# Shaping a nanobody against a rhodanese domain-containing protein

The starting design is a nanobody whose three binding loops, the CDRs, lie against a rhodanese domain-containing protein from Gammaproteobacteria. Every structure and outcome here is a model's prediction, unverified by experiment.

Target sequence: MSLRTLPEIVAETKAGLHCLTPEAAREMLADEPNALVIDVREPGEVGEKRATGTINLPRGILEMKIPEYTTDPDTPIFLHCATGGRAALAAEALERMGFTRVSVIDCSCDEVMQALGAA

Starting nanobody: QVQLVESGGGLVQTGGSLRLSCAASGRISSNLVIGWFRQAPGKEREFVSSINWFLGITFYANSVKGRFTISRDNAKNTVYLQMNSLKAEDTAVYYCAAAELGRVGLVSPEDVDYWGQGTQVTVSS

A model of the two together, with the target as the first chain:
Amino acid sequence: MSLRTLPEIVAETKAGLHCLTPEAAREMLADEPNALVIDVREPGEVGEKRATGTINLPRGILEMKIPEYTTDPDTPIFLHCATGGRAALAAEALERMGFTRVSVIDCSCDEVMQALGAA
Amino acid sequence: QVQLVESGGGLVQTGGSLRLSCAASGRISSNLVIGWFRQAPGKEREFVSSINWFLGITFYANSVKGRFTISRDNAKNTVYLQMNSLKAEDTAVYYCAAAELGRVGLVSPEDVDYWGQGTQVTVSS
Repeated sequence: MSLRTLPEIVAETKAGLHCLTPEAAREMLADEPNALVIDVREPGEVGEKRATGTINLPRGILEMKIPEYTTDPDTPIFLHCATGGRAALAAEALERMGFTRVSVIDCSCDEVMQALGAA
Repeated sequence: QVQLVESGGGLVQTGGSLRLSCAASGRISSNLVIGWFRQAPGKEREFVSSINWFLGITFYANSVKGRFTISRDNAKNTVYLQMNSLKAEDTAVYYCAAAELGRVGLVSPEDVDYWGQGTQVTVSS
């Protein structure tokens, strides 16, 4: 029995999630002042491709740290990472915690910054 | 840590315009949101507009959409509120406000970390 590949797992996970293009996310954010935009990359990655105006909560500590930012399960949360894979796994974890409005921005970090920063 | 100083208030006739400024000083964080609230006599402070400092995303109360425009000049650490087509009900003390909670916008006075001193706007008939 062989291991399942990461692309297989990510695709299965995304099928159950609300996934957005960066352009769709920007449009939604204009009506969501209470939203959080969370970069789940490691700190070293953020320093190289800094996402100004977002919160860096690495995937490995996300569940421990998210209560510092919100305890309202209806908070709109938009997750991104380098390519969307870690953001999808993070979204699944937050939904398991009871968050009801979690979205994945399914693109590269550069595409997120271009779409959001152009607003 | 952040200090806010408003200016630009005054007396104006209905239909007129004013531009408010809010100069921010001190340490500006990467998740700062700055905006405006207003308080008419005998009423609670209400949200007017806010802007995310780095993302540039803007928010407006329904009562001011289309008439007010918020903008920023990050080089001067200043946020502006352009108020056009002013009405008598816009008369209030306008407060610059800021928050560092990590949310995209700022719309509730309960979420404000820093308040300015306020500037009076009076709209006369």

Numbering runs sequentially along each chain, without an antibody scheme. In CDR1, S30 makes a backbone hydrogen bond with target G53. In CDR2, F54 and L55 rest on target T52 and G53, while I57 and F59 cover target L29, A30, E32 and P33. In CDR3, V104 and G105 pair with the backbone of the target's P33–A35 loop, R103 hydrogen-bonds to the backbone of target N34 and Y69, and V107 touches target P33.

Each mutant is built from, and compared with, the best design so far, called the parent. All changes are in the binder.

## The CDR2 tip and the CDR3 arginine

How do F54->I, L55->F and R103->S alter recognition of the target?

Prediction: Recognition worsens. F55 reaches further than leucine, to target T54, M113 and L116, but I54 only grazes the surface, and S103 loses arginine's hydrogen bonds to target N34 and Y69. Those losses may outweigh the new packing.

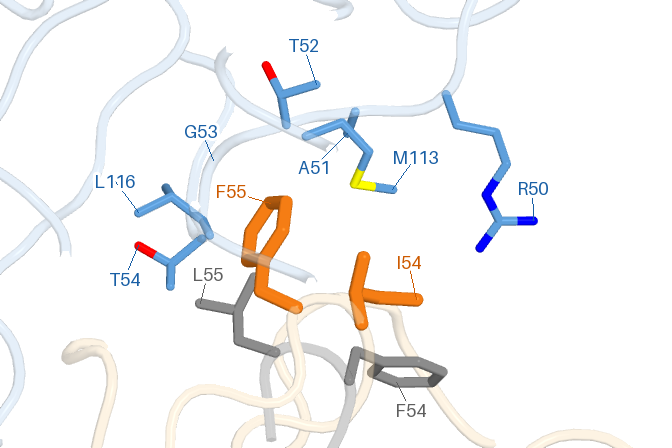
Binder changes L55->F and F54->I near target T52, G53, M113 and L116, with old side chains gray, new ones orange and target residues blue. Throughout, dashed lines are the polar contacts of just the one model drawn; the discussion ignores those that don't recur across predictions.

What do S30->D, R103->L and V107->T do to binding?

Prediction: They erode it. D30 trades a backbone hydrogen bond for a salt bridge with target R50, and T107 stays against target P33. L103 lies on target N34 and L36, but its hydrocarbon side chain cannot replace arginine's hydrogen bonds, a plausible cost.

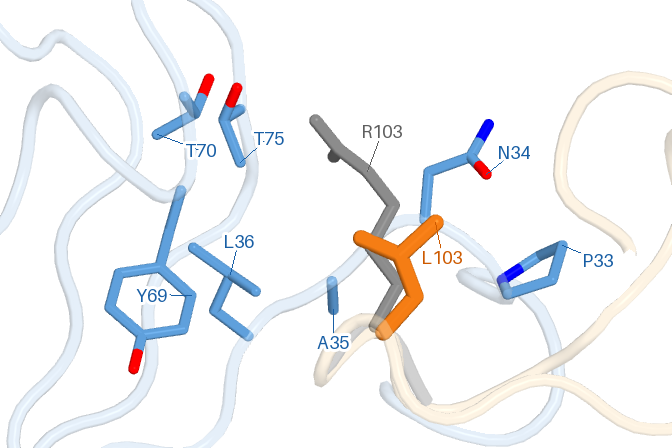
R103->L beside target N34, L36 and Y69.

Does F54->G leave affinity intact?

Prediction: Yes, it is about the same. Without the ring that rested on target T52, this position only brushes target T52 and G53, so the ring seems to contribute little. The starting design remains the parent.

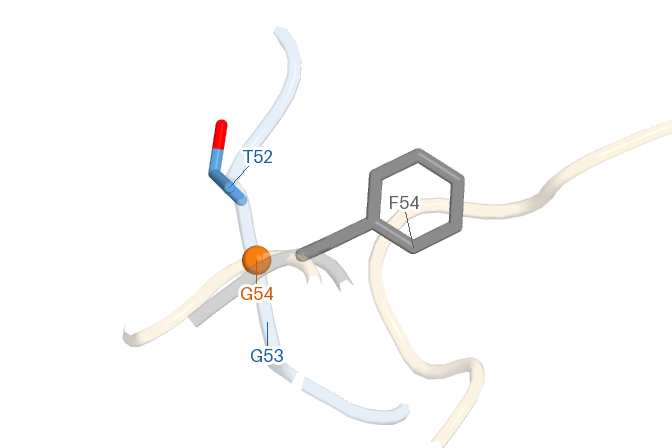
F54->G beside target T52 and G53.

Suppose S30->D, E100->Q and R103->G are introduced. What happens to binding?

Prediction: It probably weakens. D30 pairs with target R50 while keeping its bond to target G53, and binder N31 and F54 gain packing. Position 100 has no lasting contact either way. G103 gives up arginine's hydrogen bonds, making the loss of R103 the common thread in the setbacks so far.

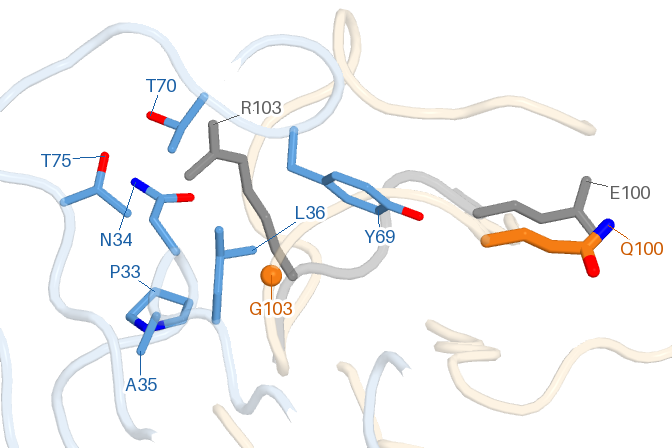
R103->G and E100->Q with target N34, L36 and Y69.

Should S30->A, L101->Y and R103->D go into affinity maturation?

Prediction: No; they seem to undermine binding severely. The model finds no reliable placement for this mutant, so its contacts cannot be read. Aspartate is much shorter than arginine and opposite in charge, but the larger residue at 101, which only skimmed target Y69 as leucine, could also matter.

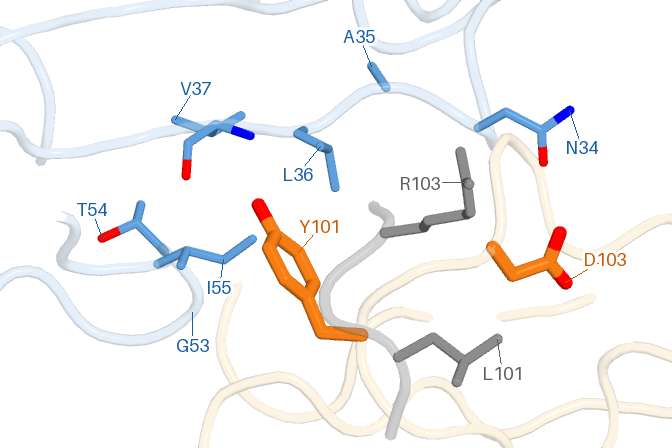
R103->D and L101->Y, overlaid on the parent's pose, near target N34, L36 and I55.

## Around target G53 and P33

How do L55->Y, G105->E and D111->E affect recognition?

Prediction: Recognition worsens sharply, and the binding position becomes uncertain. In the parent, L55 touches target G53, D111 has no stable contact, and G105 bonds to the backbone of target P33. Glycine permits backbone shapes that other residues resist, so its replacement is one suspect.

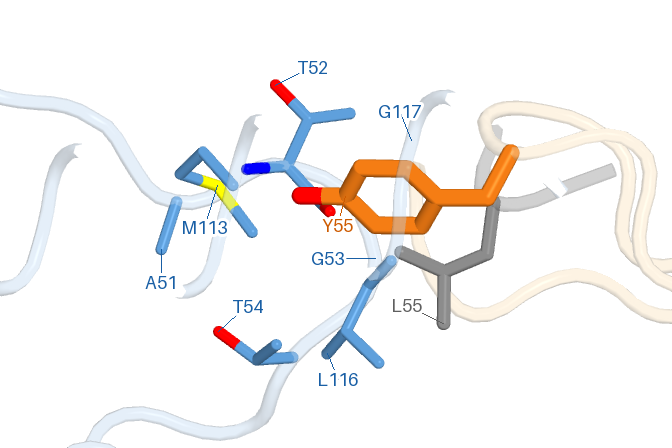
L55->Y, overlaid on the parent's pose, near target G53, M113 and L116.

What do S30->Y, L55->F and G105->P mean for binding?

Prediction: They erode it badly, leaving no trustworthy complex. Proline stiffens the backbone and lacks an amide hydrogen, which could disrupt the pairing of position 105 with target P33. Y30 also adds bulk near target G53. F55 was accommodated earlier, so it seems a less likely cause.

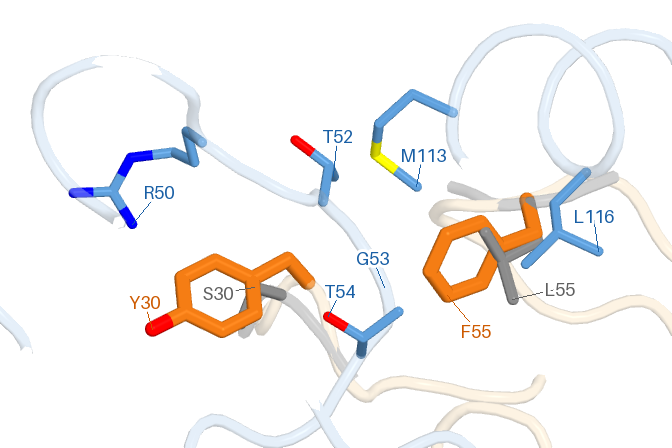
S30->Y and L55->F, overlaid on the parent's pose, near target R50, G53 and L116.

Do N31->T, F54->G and S108->K leave affinity intact?

Prediction: Affinity actually increases. T31 settles against target G53, where asparagine had no steady contact, and binder L55 gains packing on target T52. Position 108 makes no lasting contact before or after. Since F54->G was neutral alone, the gain probably involves the other changes or their combination. This mutant becomes the parent.

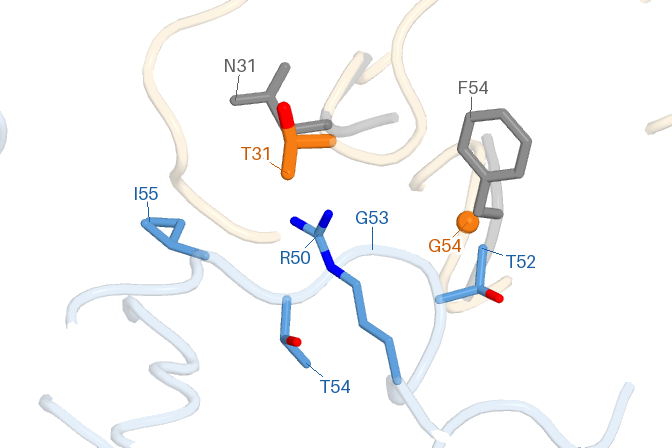
F54->G and N31->T near target T52, G53 and I55.

Suppose G54->S, F59->N and V107->I are introduced. How does binding respond?

Prediction: It probably weakens greatly, and no dependable arrangement emerges. The parent's F59 spreads across target L29, A30, E32 and P33, a surface that small, polar asparagine would struggle to cover. The changes at 54, near target T52, and 107, on target P33, may contribute too.

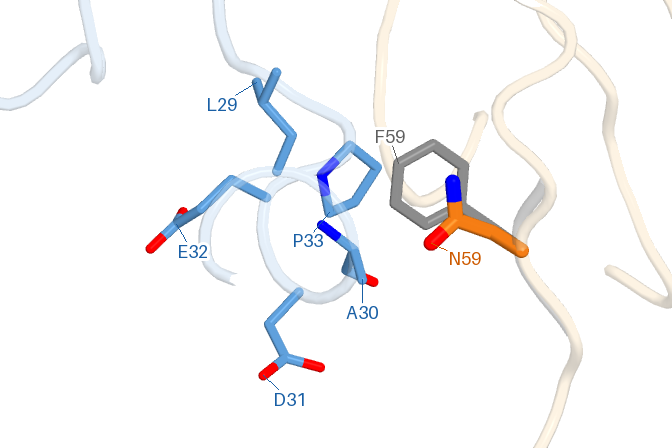
F59->N, overlaid on the parent's pose, beside target residues L29 to P33.

Should S30->D, L55->W and A99->S go into affinity maturation?

Prediction: Yes; they seem to boost binding. Leucine at 55 touched target T52, G53 and L116. Tryptophan keeps these, extends to target R26, L29 and V37, and hydrogen-bonds to the backbone of target T52 and L116. Its broad ring appears to suit this largely nonpolar patch.

D30 adds the salt bridge to target R50 and packing on target T52, this time with binder R103 retained. Position 99 still has no steady contact. All three changes pass into the new parent.

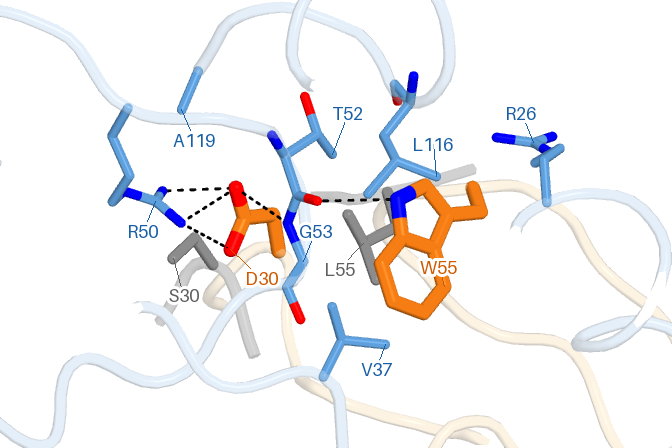
L55->W and S30->D among target R26, V37, R50, T52, G53 and L116.

## The target's L29–A35 stretch and its neighbours

How do D30->F, F59->S and G105->Y alter recognition?

Prediction: Recognition deteriorates greatly, with no credible placement of the binder. Phenylalanine cannot form the salt bridge to target R50, serine removes the ring covering target A30 to P33, and tyrosine replaces the glycine paired with target P33. Any of these could be responsible.

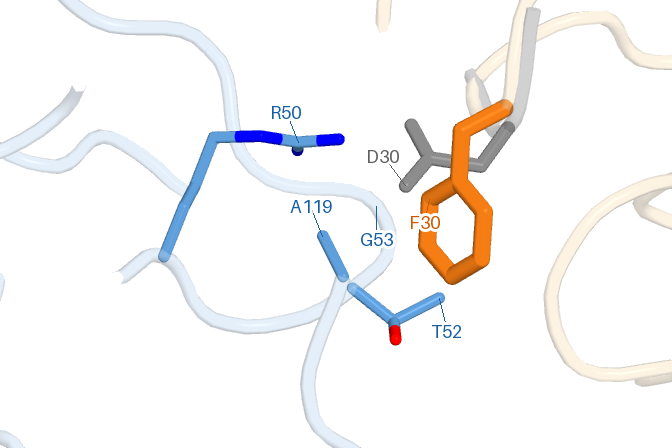
D30->F, overlaid on the parent's pose, near target R50, T52 and G53.

What does F59->M do to binding?

Prediction: It erodes binding severely. Methionine keeps contact with target A30 and P33 but loses target D31 and E32. Further away, binder D30 and W55 each lose a hydrogen bond, and W55 trades target L29 for T54. This single change suggests that the flat ring helps seat the whole interface in a way a flexible hydrophobic chain cannot.

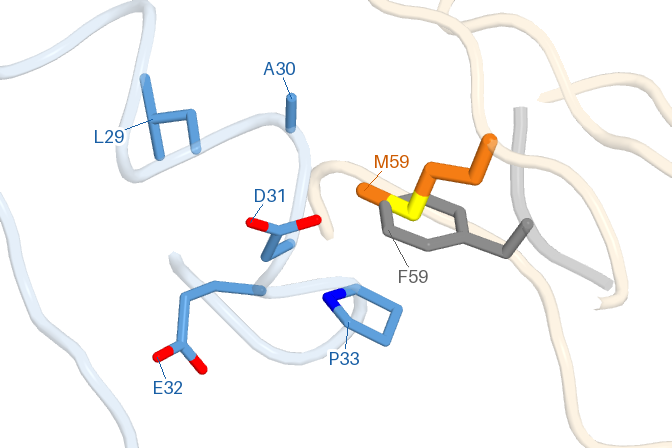
F59->M beside target A30, D31, E32 and P33.

Do I57->T, F59->Y and V104->N leave affinity intact?

Prediction: No, affinity drops steeply. Y59 keeps the ring's contacts, and both it and N104 hydrogen-bond to the backbone of target L29. However, N104 loses valine's packing on that leucine, and T57 gives up isoleucine's hold on target R26 and L29. The new polar bonds apparently fail to repay the lost hydrophobic contact.

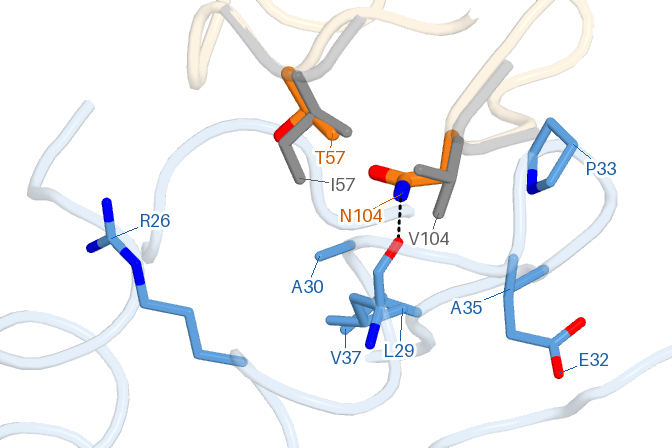
V104->N and I57->T around target R26, L29, P33 and A35.

Suppose V107->T is introduced. What happens to binding?

Prediction: It likely improves. Threonine has nearly valine's shape, with a hydroxyl replacing a methyl, and both lie against target P33, so the contacts do not explain the gain. This change appeared earlier in a weaker mutant, which shows how companions can mask an effect. T107 is carried into the new parent.

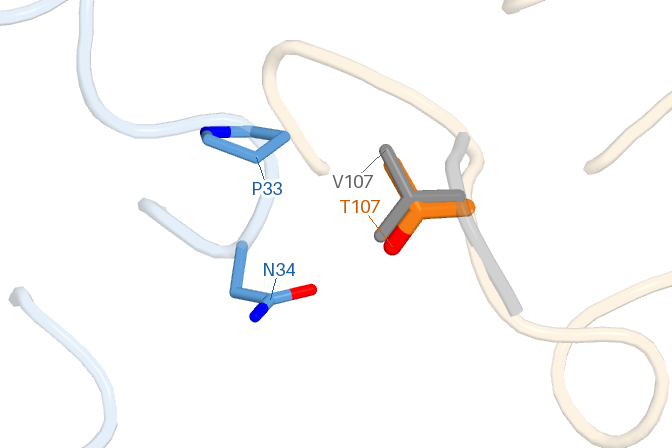
V107->T beside target P33 and N34.

## CDR3 and CDR2 along the target's strands

Should G102->S, R103->S and K108->G go into affinity maturation?

Prediction: No; binding seems to suffer heavily, and the model cannot settle on a complex. In the parent, G102 skims target A35, L36 and I55, and K108 grazes target N34. Losing R103's hydrogen bonds is again a suspect, as is adding a side chain at 102.

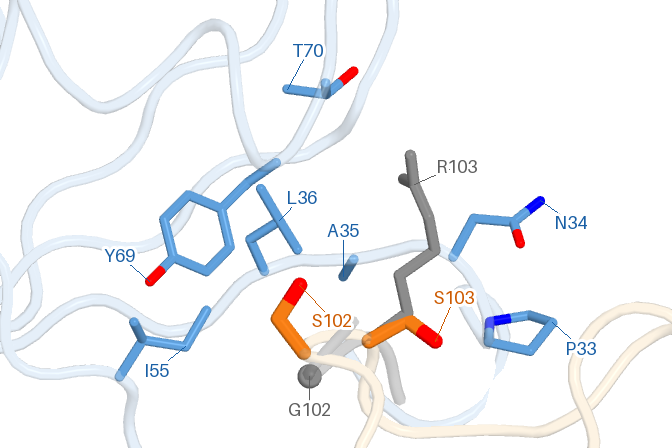
R103->S and G102->S near target N34, L36, I55 and Y69.

How does G102->D alter recognition?

Prediction: Recognition worsens greatly. Aspartate presses against target I55 and Y69, placing a charge on a largely nonpolar surface that glycine hardly touched. Some contacts form elsewhere, but binder D30 and W55 lose their hydrogen bonds to target G53 and L116, respectively. Bulk or charge here probably shifts the binder's seating.

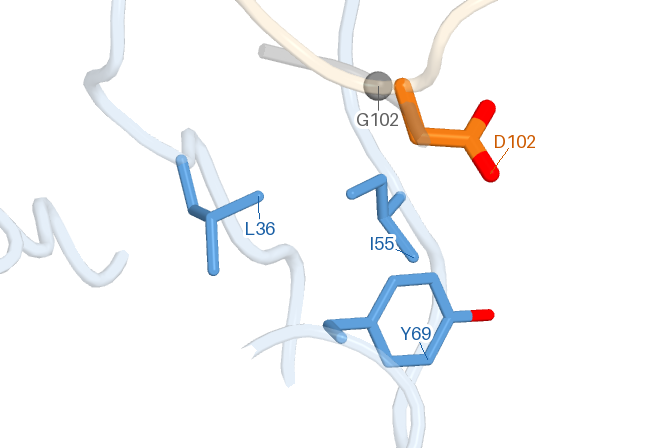
G102->D beside target L36, I55 and Y69.

What does W55->L do to binding?

Prediction: It erodes binding. Leucine keeps target G53 and gains a backbone hydrogen bond with target R26, but tryptophan's wider packing and its bonds to target T52 and L116 disappear. Binder I57 and V104 also lose packing. This reversal isolates position 55 and supports a real contribution from tryptophan within the model, so W55 stays.

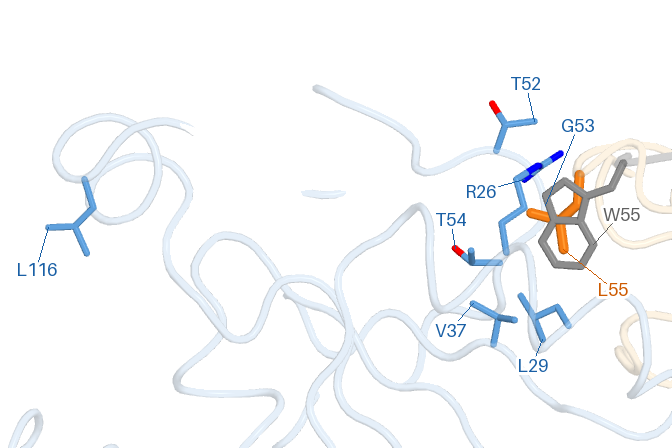
W55->L among target L29, V37, T52, G53 and L116.

## What this target wants

The best design combines S30->D, N31->T, F54->G, L55->W, A99->S, V107->T and S108->K. It is predicted to bind far better than the start, with a confidently modelled interface.

Final nanobody: QVQLVESGGGLVQTGGSLRLSCAASGRISDTLVIGWFRQAPGKEREFVSSINWGWGITFYANSVKGRFTISRDNAKNTVYLQMNSLKAEDTAVYYCAASELGRVGLTKPEDVDYWGQGTQVTVSS

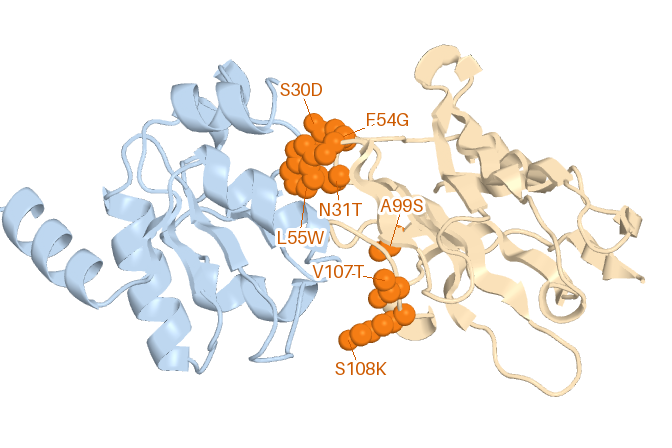
The final complex, with the target pale blue, the binder pale orange and side chains that differ from the start as orange spheres.

The predictions favor tryptophan at binder position 55, spanning target L29, V37, T52, G53 and L116, and phenylalanine at 59, across target A30 to P33. They also favor glycine at 102 and threonine at 107. Each preference has support from a single change, while the ring at 54 appears dispensable.

Evidence from combined changes is less certain. It favors aspartate at 30 facing target R50, threonine at 31 against target G53, and hydrophobic I57 and V104 around target L29. It also supports keeping R103 to reach the backbone of target N34 and Y69, and G105 to pair with target P33.

The predictions argue against adding charged bulk at 102, removing the ring at 59, shrinking 55 to leucine, replacing R103 or G105, and exchanging the packing on target L29 for polar contacts.